Interviewer: The target is a GntR family transcriptional regulator from Micrococcales: MVEVRNMILTGELLPGEKVHQADLAAQLSVSRIPLREALSRLQAEGVLTHRPNSGYQVSRFSSEDLTELYLMRRLLETELLRSAPLGAQQADRLQEINERLRKVDVATDPETYQAINHEFHFHLFDASPLRLVREEVDRLWYRSGFYRSLYLHEAPTTLQVLHEHGLIIEAVRDEDIEELIRVTDEHRKGTERLAIERLGRSRRR

The starting minibinder is: HKERLKRIKERFNEKMGELAKIFGEVVQLVKELGLSGDEEIKKALDEFIAAYMEIFAEMSEIFRLLRKKLQ

Predicted starting complex, target first:
């Protein structure tokens, strides 16, 4: 699975390209059963599409598709934030999570970095009583997760992420819902812009 | 005075964000020089990150205390 993702990121597999399972299995020195399982998981994540009689293809995500995903996230996450309890206890918990994030080297352990980043934001979202909205936001995060990984390997923005999380923590501590929404919107826009930029570079490579 | 405090806090946050961007440029230069694995440089970068977060937290506490005094 990681190797197939890397092939897409390096341009070895291009968007819309058919995945030739026998060739890929030989290239990766794995048997067909583990490969089919990995491809099925990548299809479930939206990295691949499966077409009858054509097999798997690398998904074609446009910048417009990614923009729509982030629009849905903005609208729904704003409602979660408006309905979540805020205060010093929540801010202290977020600070603890952010300290764990600081200690992860994203270049060598991007999966742990993404997991802790997810935990940071969902600490607030999970406190909302809007269960169906939380479930939908979780699905949107899952679908967009691959595109977040495109820019994490070039994490010149690690301290910037920690700074932006700091702004969120202070808004939560101050119980300032309008500031919380504002700084969360700016944080999300930053990650969206980087993901779209990296998507464009991956296509040219 | 409340409005002045708000403007000072906004400027502080903006400048801290700019500093974080400059640090990102330093990290990129380290990568371009092939020094990402250098232990002395990694330690210095980690120490800067820790100092950055401490400054942010301490200044944020000052702003919080002042806001309370102005209520």

Designer: All structures and binding outcomes here are computational estimates, not measurements.

Interviewer: The binder's G24 just grazes the target's P156. Does G24Y improve binding?

Designer: No, predicted binding gets worse, so the starting design stays. The variant has no reliable pose, leaving only the inference that a ring is too bulky here.

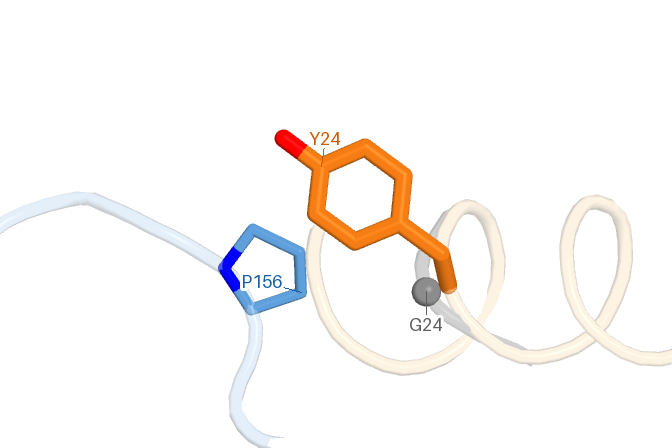
G24Y beside the target's P156, with the old side chain gray, the new one orange and target residues blue. The close-ups each come from a single predicted structure, whose polar contacts are dashed; the discussion ignores those that don't recur across predictions.

Interviewer: Is it correct to say that G24K, at the same glycine, outperforms the starting design?

Designer: Incorrect; it is predicted to underperform badly. Again the binder cannot be placed with confidence. Ring and flexible chain both fare poorly, which suggests limited room.

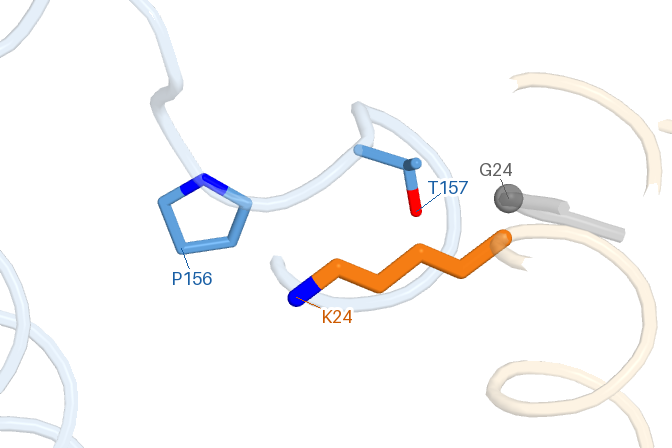
G24K with the target's P156 and T157.

Interviewer: The binder's Y52 packs against the target's L159 and H163, hydrogen bonding to the latter, while M53 meets the target's R102 and L162. Could Y52M+M53F cost some grip?

Designer: Yes, the modelled grip loosens greatly, and no dependable pose emerges. Losing the tyrosine or forcing in a rigid phenylalanine could be responsible.

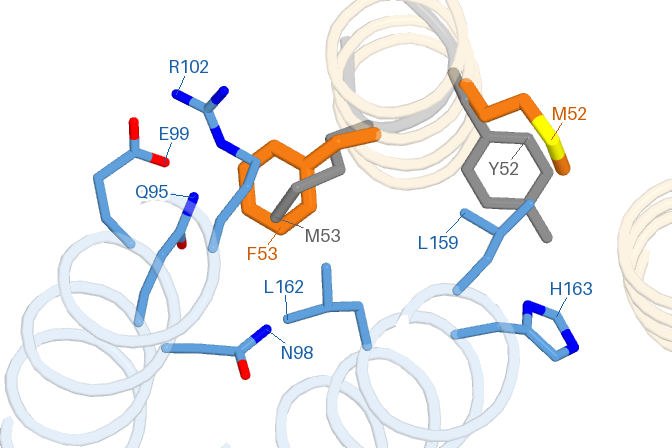
Y52M+M53F among the target's Q95, N98, E99, R102, L159, L162 and H163.

Interviewer: The binder's F56 lies against the target's G166, L167 and E170. Which direction does binding take with F56Y?

Designer: Downward, in the prediction. The pose is uncertain, but the added hydroxyl may be hard to bury where the ring meets the target's helix.

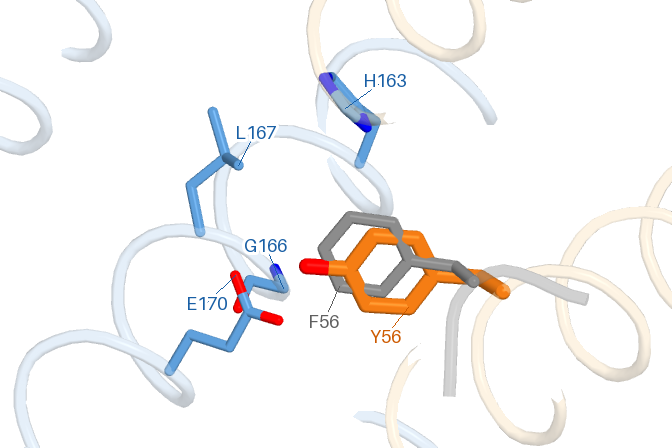
F56Y with the target's H163, G166, L167 and E170.

Interviewer: The binder's A20 touches the target's L159 and Q160. Its R64 forms a salt bridge with the target's E170 and rests against the like-charged R173. How would binding shift with A20E+R64M?

Designer: It is not expected to shift, so neither edit is kept. E20 retains alanine's contacts, while M64 touches R173 without bridging to E170, which gains a hydrogen bond from the binder's S60. Relief from repulsion may offset the lost bridge.

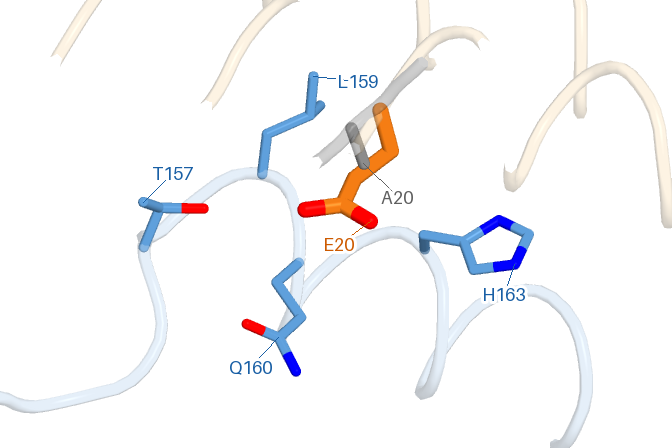
A20E with the target's T157, L159, Q160 and H163.

Interviewer: S60, on the binder's second helix, sits against the target's E170. Does S60Q improve binding?

Designer: Yes, predicted binding improves greatly, making this the best design so far. Q60 also touches E170. Its longer polar side chain may fit more snugly, though the contacts alone don't explain the gain.

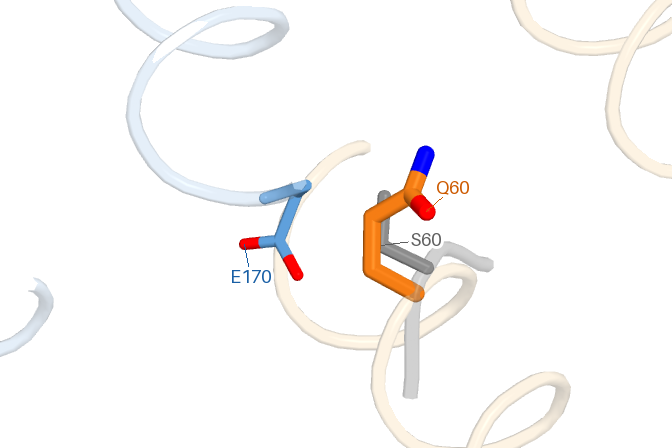
S60Q beside the target's E170.

Interviewer: The binder's K9 forms a salt bridge with the target's D174, and its A57 has no stable contact. Is it correct that adding K9R+A57R outperforms the best design so far?

Designer: Correct; it is predicted to bind better, and both edits carry forward with S60Q. R9 bridges to the target's E170 and D174, and R57 reaches the target's Q95. Arginine's broad charged tip plausibly suits that acidic patch, but either edit could supply the gain.

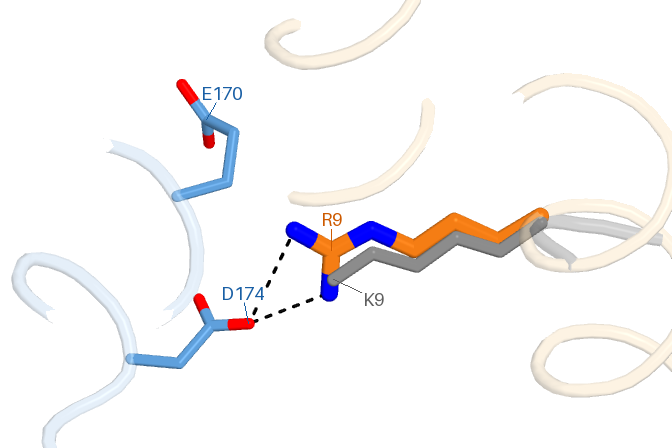
K9R with the target's E170 and D174.

Interviewer: The binder's K21 now only brushes the target's Q160, and R67 pairs with the target's D174. Could K21S+R67H cost some grip?

Designer: No, the computed grip stays about the same, and the edits are left behind. S21 still brushes Q160, while H67 has no lasting contact, suggesting that this salt bridge is dispensable.

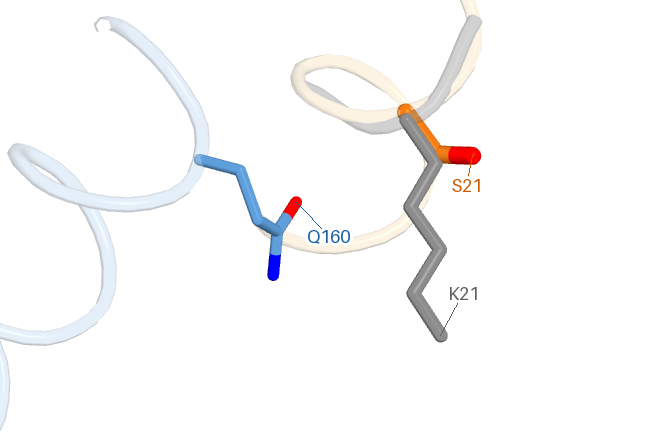
K21S beside the target's Q160.

Interviewer: On the binder's first helix, A20 rests on the target's L159, and V27 has no consistent partner. Which way does binding move with A20L+V27N?

Designer: Downward, as modelled. L20 adds the target's H163 and N27 skims L159, but the binder's F48 and Y52 leave L159, and R9 loses the target's E170. Leucine may crowd its neighbours, although this round doesn't isolate it.

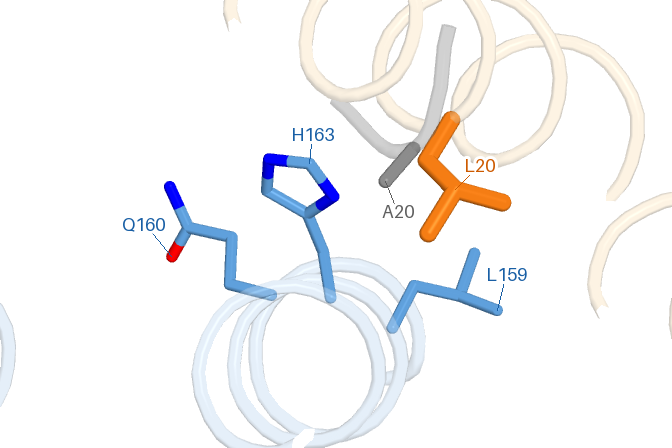
A20L with the target's L159, Q160 and H163.

Interviewer: How would binding shift with K21Q, replacing the lysine that brushes the target's Q160?

Designer: It would probably not shift, according to the prediction, so K21 stays. Glutamine makes the same faint contact, as might be expected at an undemanding edge position.

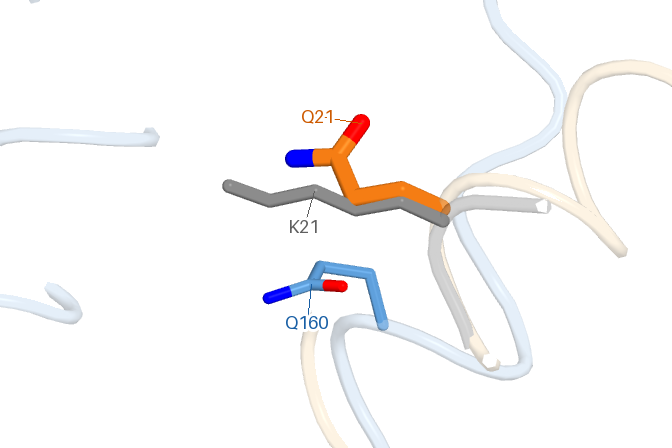
K21Q beside the target's Q160.

Interviewer: The binder's A20 touches the target's L159, while its G24 now has no stable contact. Does A20L+G24S improve binding?

Designer: No, it makes predicted binding worse. L20 again reaches the target's H163, S24 meets the target's P156, and the binder's D46 bridges to the target's R102. Yet F48, Y52 and R9 lose the same contacts as in the earlier A20L round, which points toward leucine without proving it responsible.

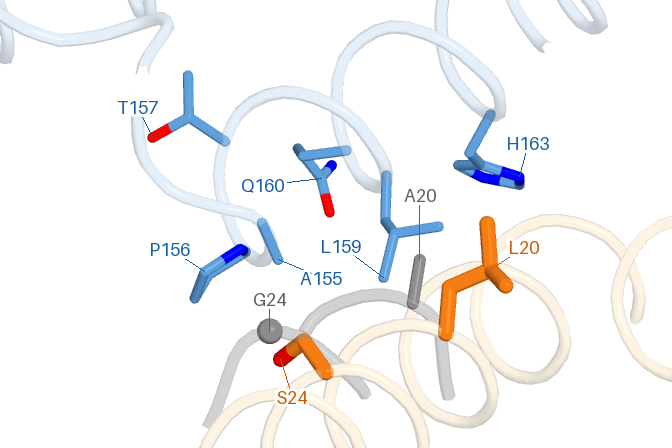
A20L+G24S with the target's A155, P156, T157, L159, Q160 and H163.

Interviewer: The binder's R57 and R64 lie against the target's Q95 and R173, respectively. Is it correct that R57L+R64N outperforms the best design so far?

Designer: Incorrect; its computed binding is far worse. L57 keeps Q95, and N64 hydrogen bonds to the target's E170, which loses contact with the binder's F56. Disturbed packing around E170 or reduced positive charge might explain it, but the edits can't be separated.

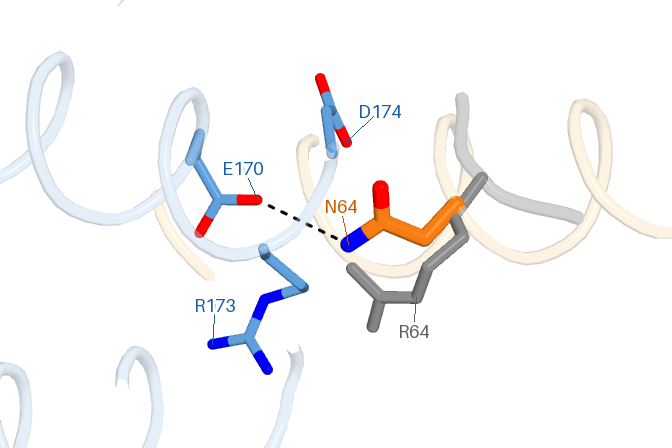
R64N with the target's E170, R173 and D174.

Interviewer: The binder's R9 forms salt bridges with the target's E170 and D174. Could R9Y cost some grip?

Designer: Yes, the predicted grip loosens sharply. Tyrosine hardly touches those acidic residues, and its lack of a positive charge is the likely problem.

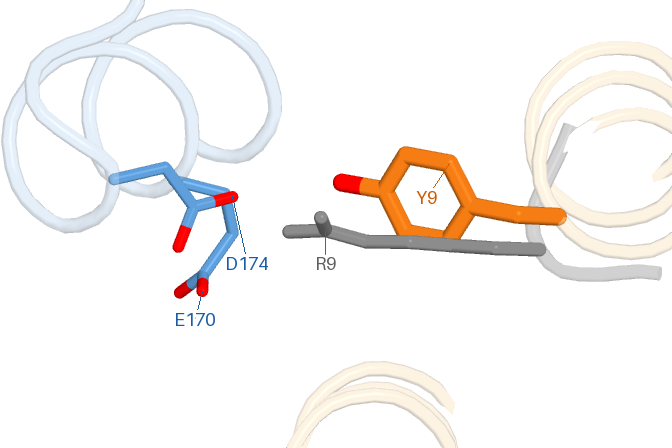
R9Y with the target's E170 and D174.

Interviewer: The binder's K31 makes glancing contact with the target's H153. In which direction does K31T change binding?

Designer: No real change is predicted, and the edit isn't kept. Threonine holds no contact with the target, so the original touch probably contributes little.

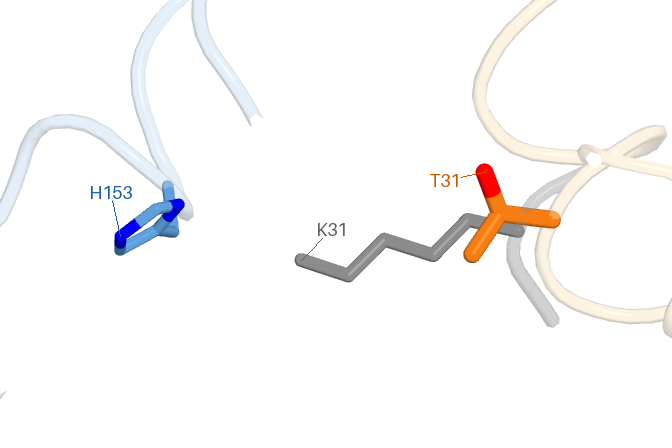
K31T beside the target's H153.

Interviewer: The binder's I49 packs against the target's R102 and L159, and Y52 against the target's L159 and H163, with its hydrogen bond to H163. How would binding shift with I49M+Y52Q?

Designer: It is expected to hold level, so I49 and Y52 remain. Q52 keeps only L159, and R9 loses its bridge to the target's E170. However, M49 adds the target's T158, and the binder's D46, M53 and F56 gain the target's R102, E99 and H163, respectively. Gains may balance losses.

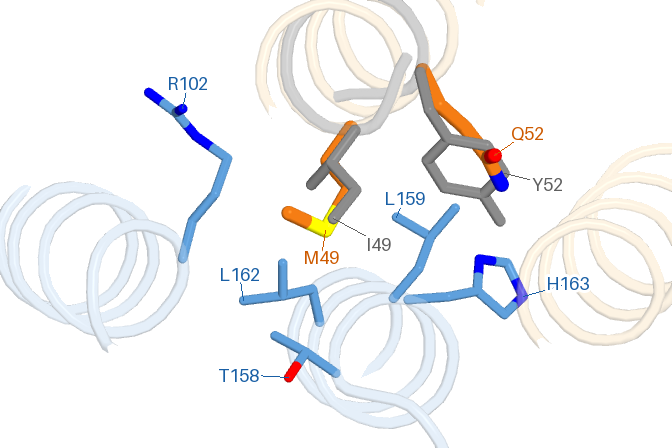
I49M+Y52Q with the target's R102, T158, L159, L162 and H163.

Interviewer: Does A20Y, replacing the alanine against the target's L159, improve binding?

Designer: No, modelled binding becomes much worse, even though Y20 touches the target's L159, Q160 and H163. Tyrosine and leucine both reach H163, unlike the glutamate tolerated earlier, so bulk in that direction may spoil the fit.

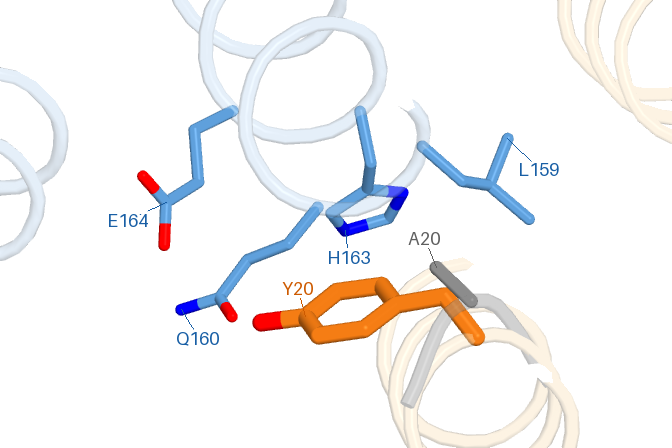
A20Y with the target's L159, Q160, H163 and E164.

Interviewer: Is it correct that R9N, replacing the arginine paired with the target's E170 and D174, outperforms the best design so far?

Designer: Incorrect; it is predicted to underperform. Asparagine maintains no contact, presumably because it is short and uncharged.

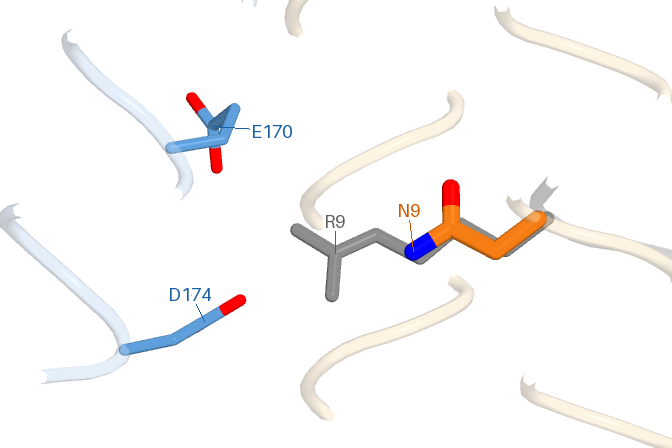
R9N with the target's E170 and D174.

Interviewer: Which design is best overall?

Designer: The one carrying K9R+A57R+S60Q, which has a confidently modelled interface and is predicted to bind far better than the start: HKERLKRIRERFNEKMGELAKIFGEVVQLVKELGLSGDEEIKKALDEFIAAYMEIFREMQEIFRLLRKKLQ

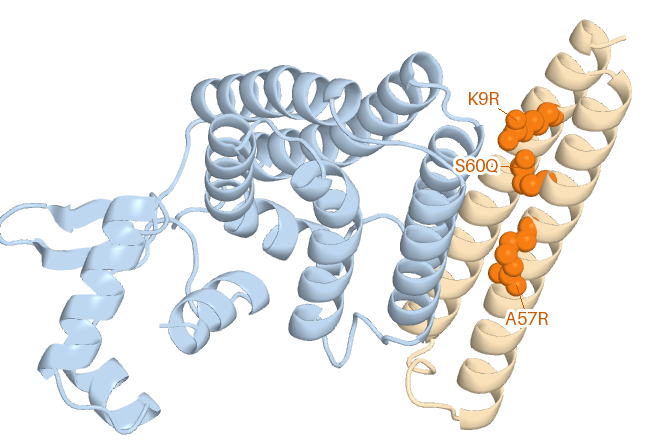
The whole final complex, with the target pale blue, the binder pale orange and side chains that differ from the start as orange spheres.

Interviewer: What does this target want from a binder?

Designer: The predictions favor a largely hydrophobic face with polar and positive residues alongside. The binder's A20, F23, F48, I49 and Y52 surround the target's L159, while I49, A50 and M53 meet the target's R102. F56 covers the target's G166, L167 and E170, where phenylalanine is preferred to tyrosine.

At the target's acidic E170 and D174, they favor a long, positive side chain at binder position 9 and glutamine at 60, the clearest single gain. Arginine at 57 is part of the best design, though its own contribution is unresolved.

Binder positions 21, 31 and 67 appear tolerant, and Y52 can give way to glutamine alongside I49M. The predictions favor keeping glycine at 24 and avoiding bulky hydrophobic residues at 20, uncharged residues at 9, and the combinations Y52M+M53F and R57L+R64N.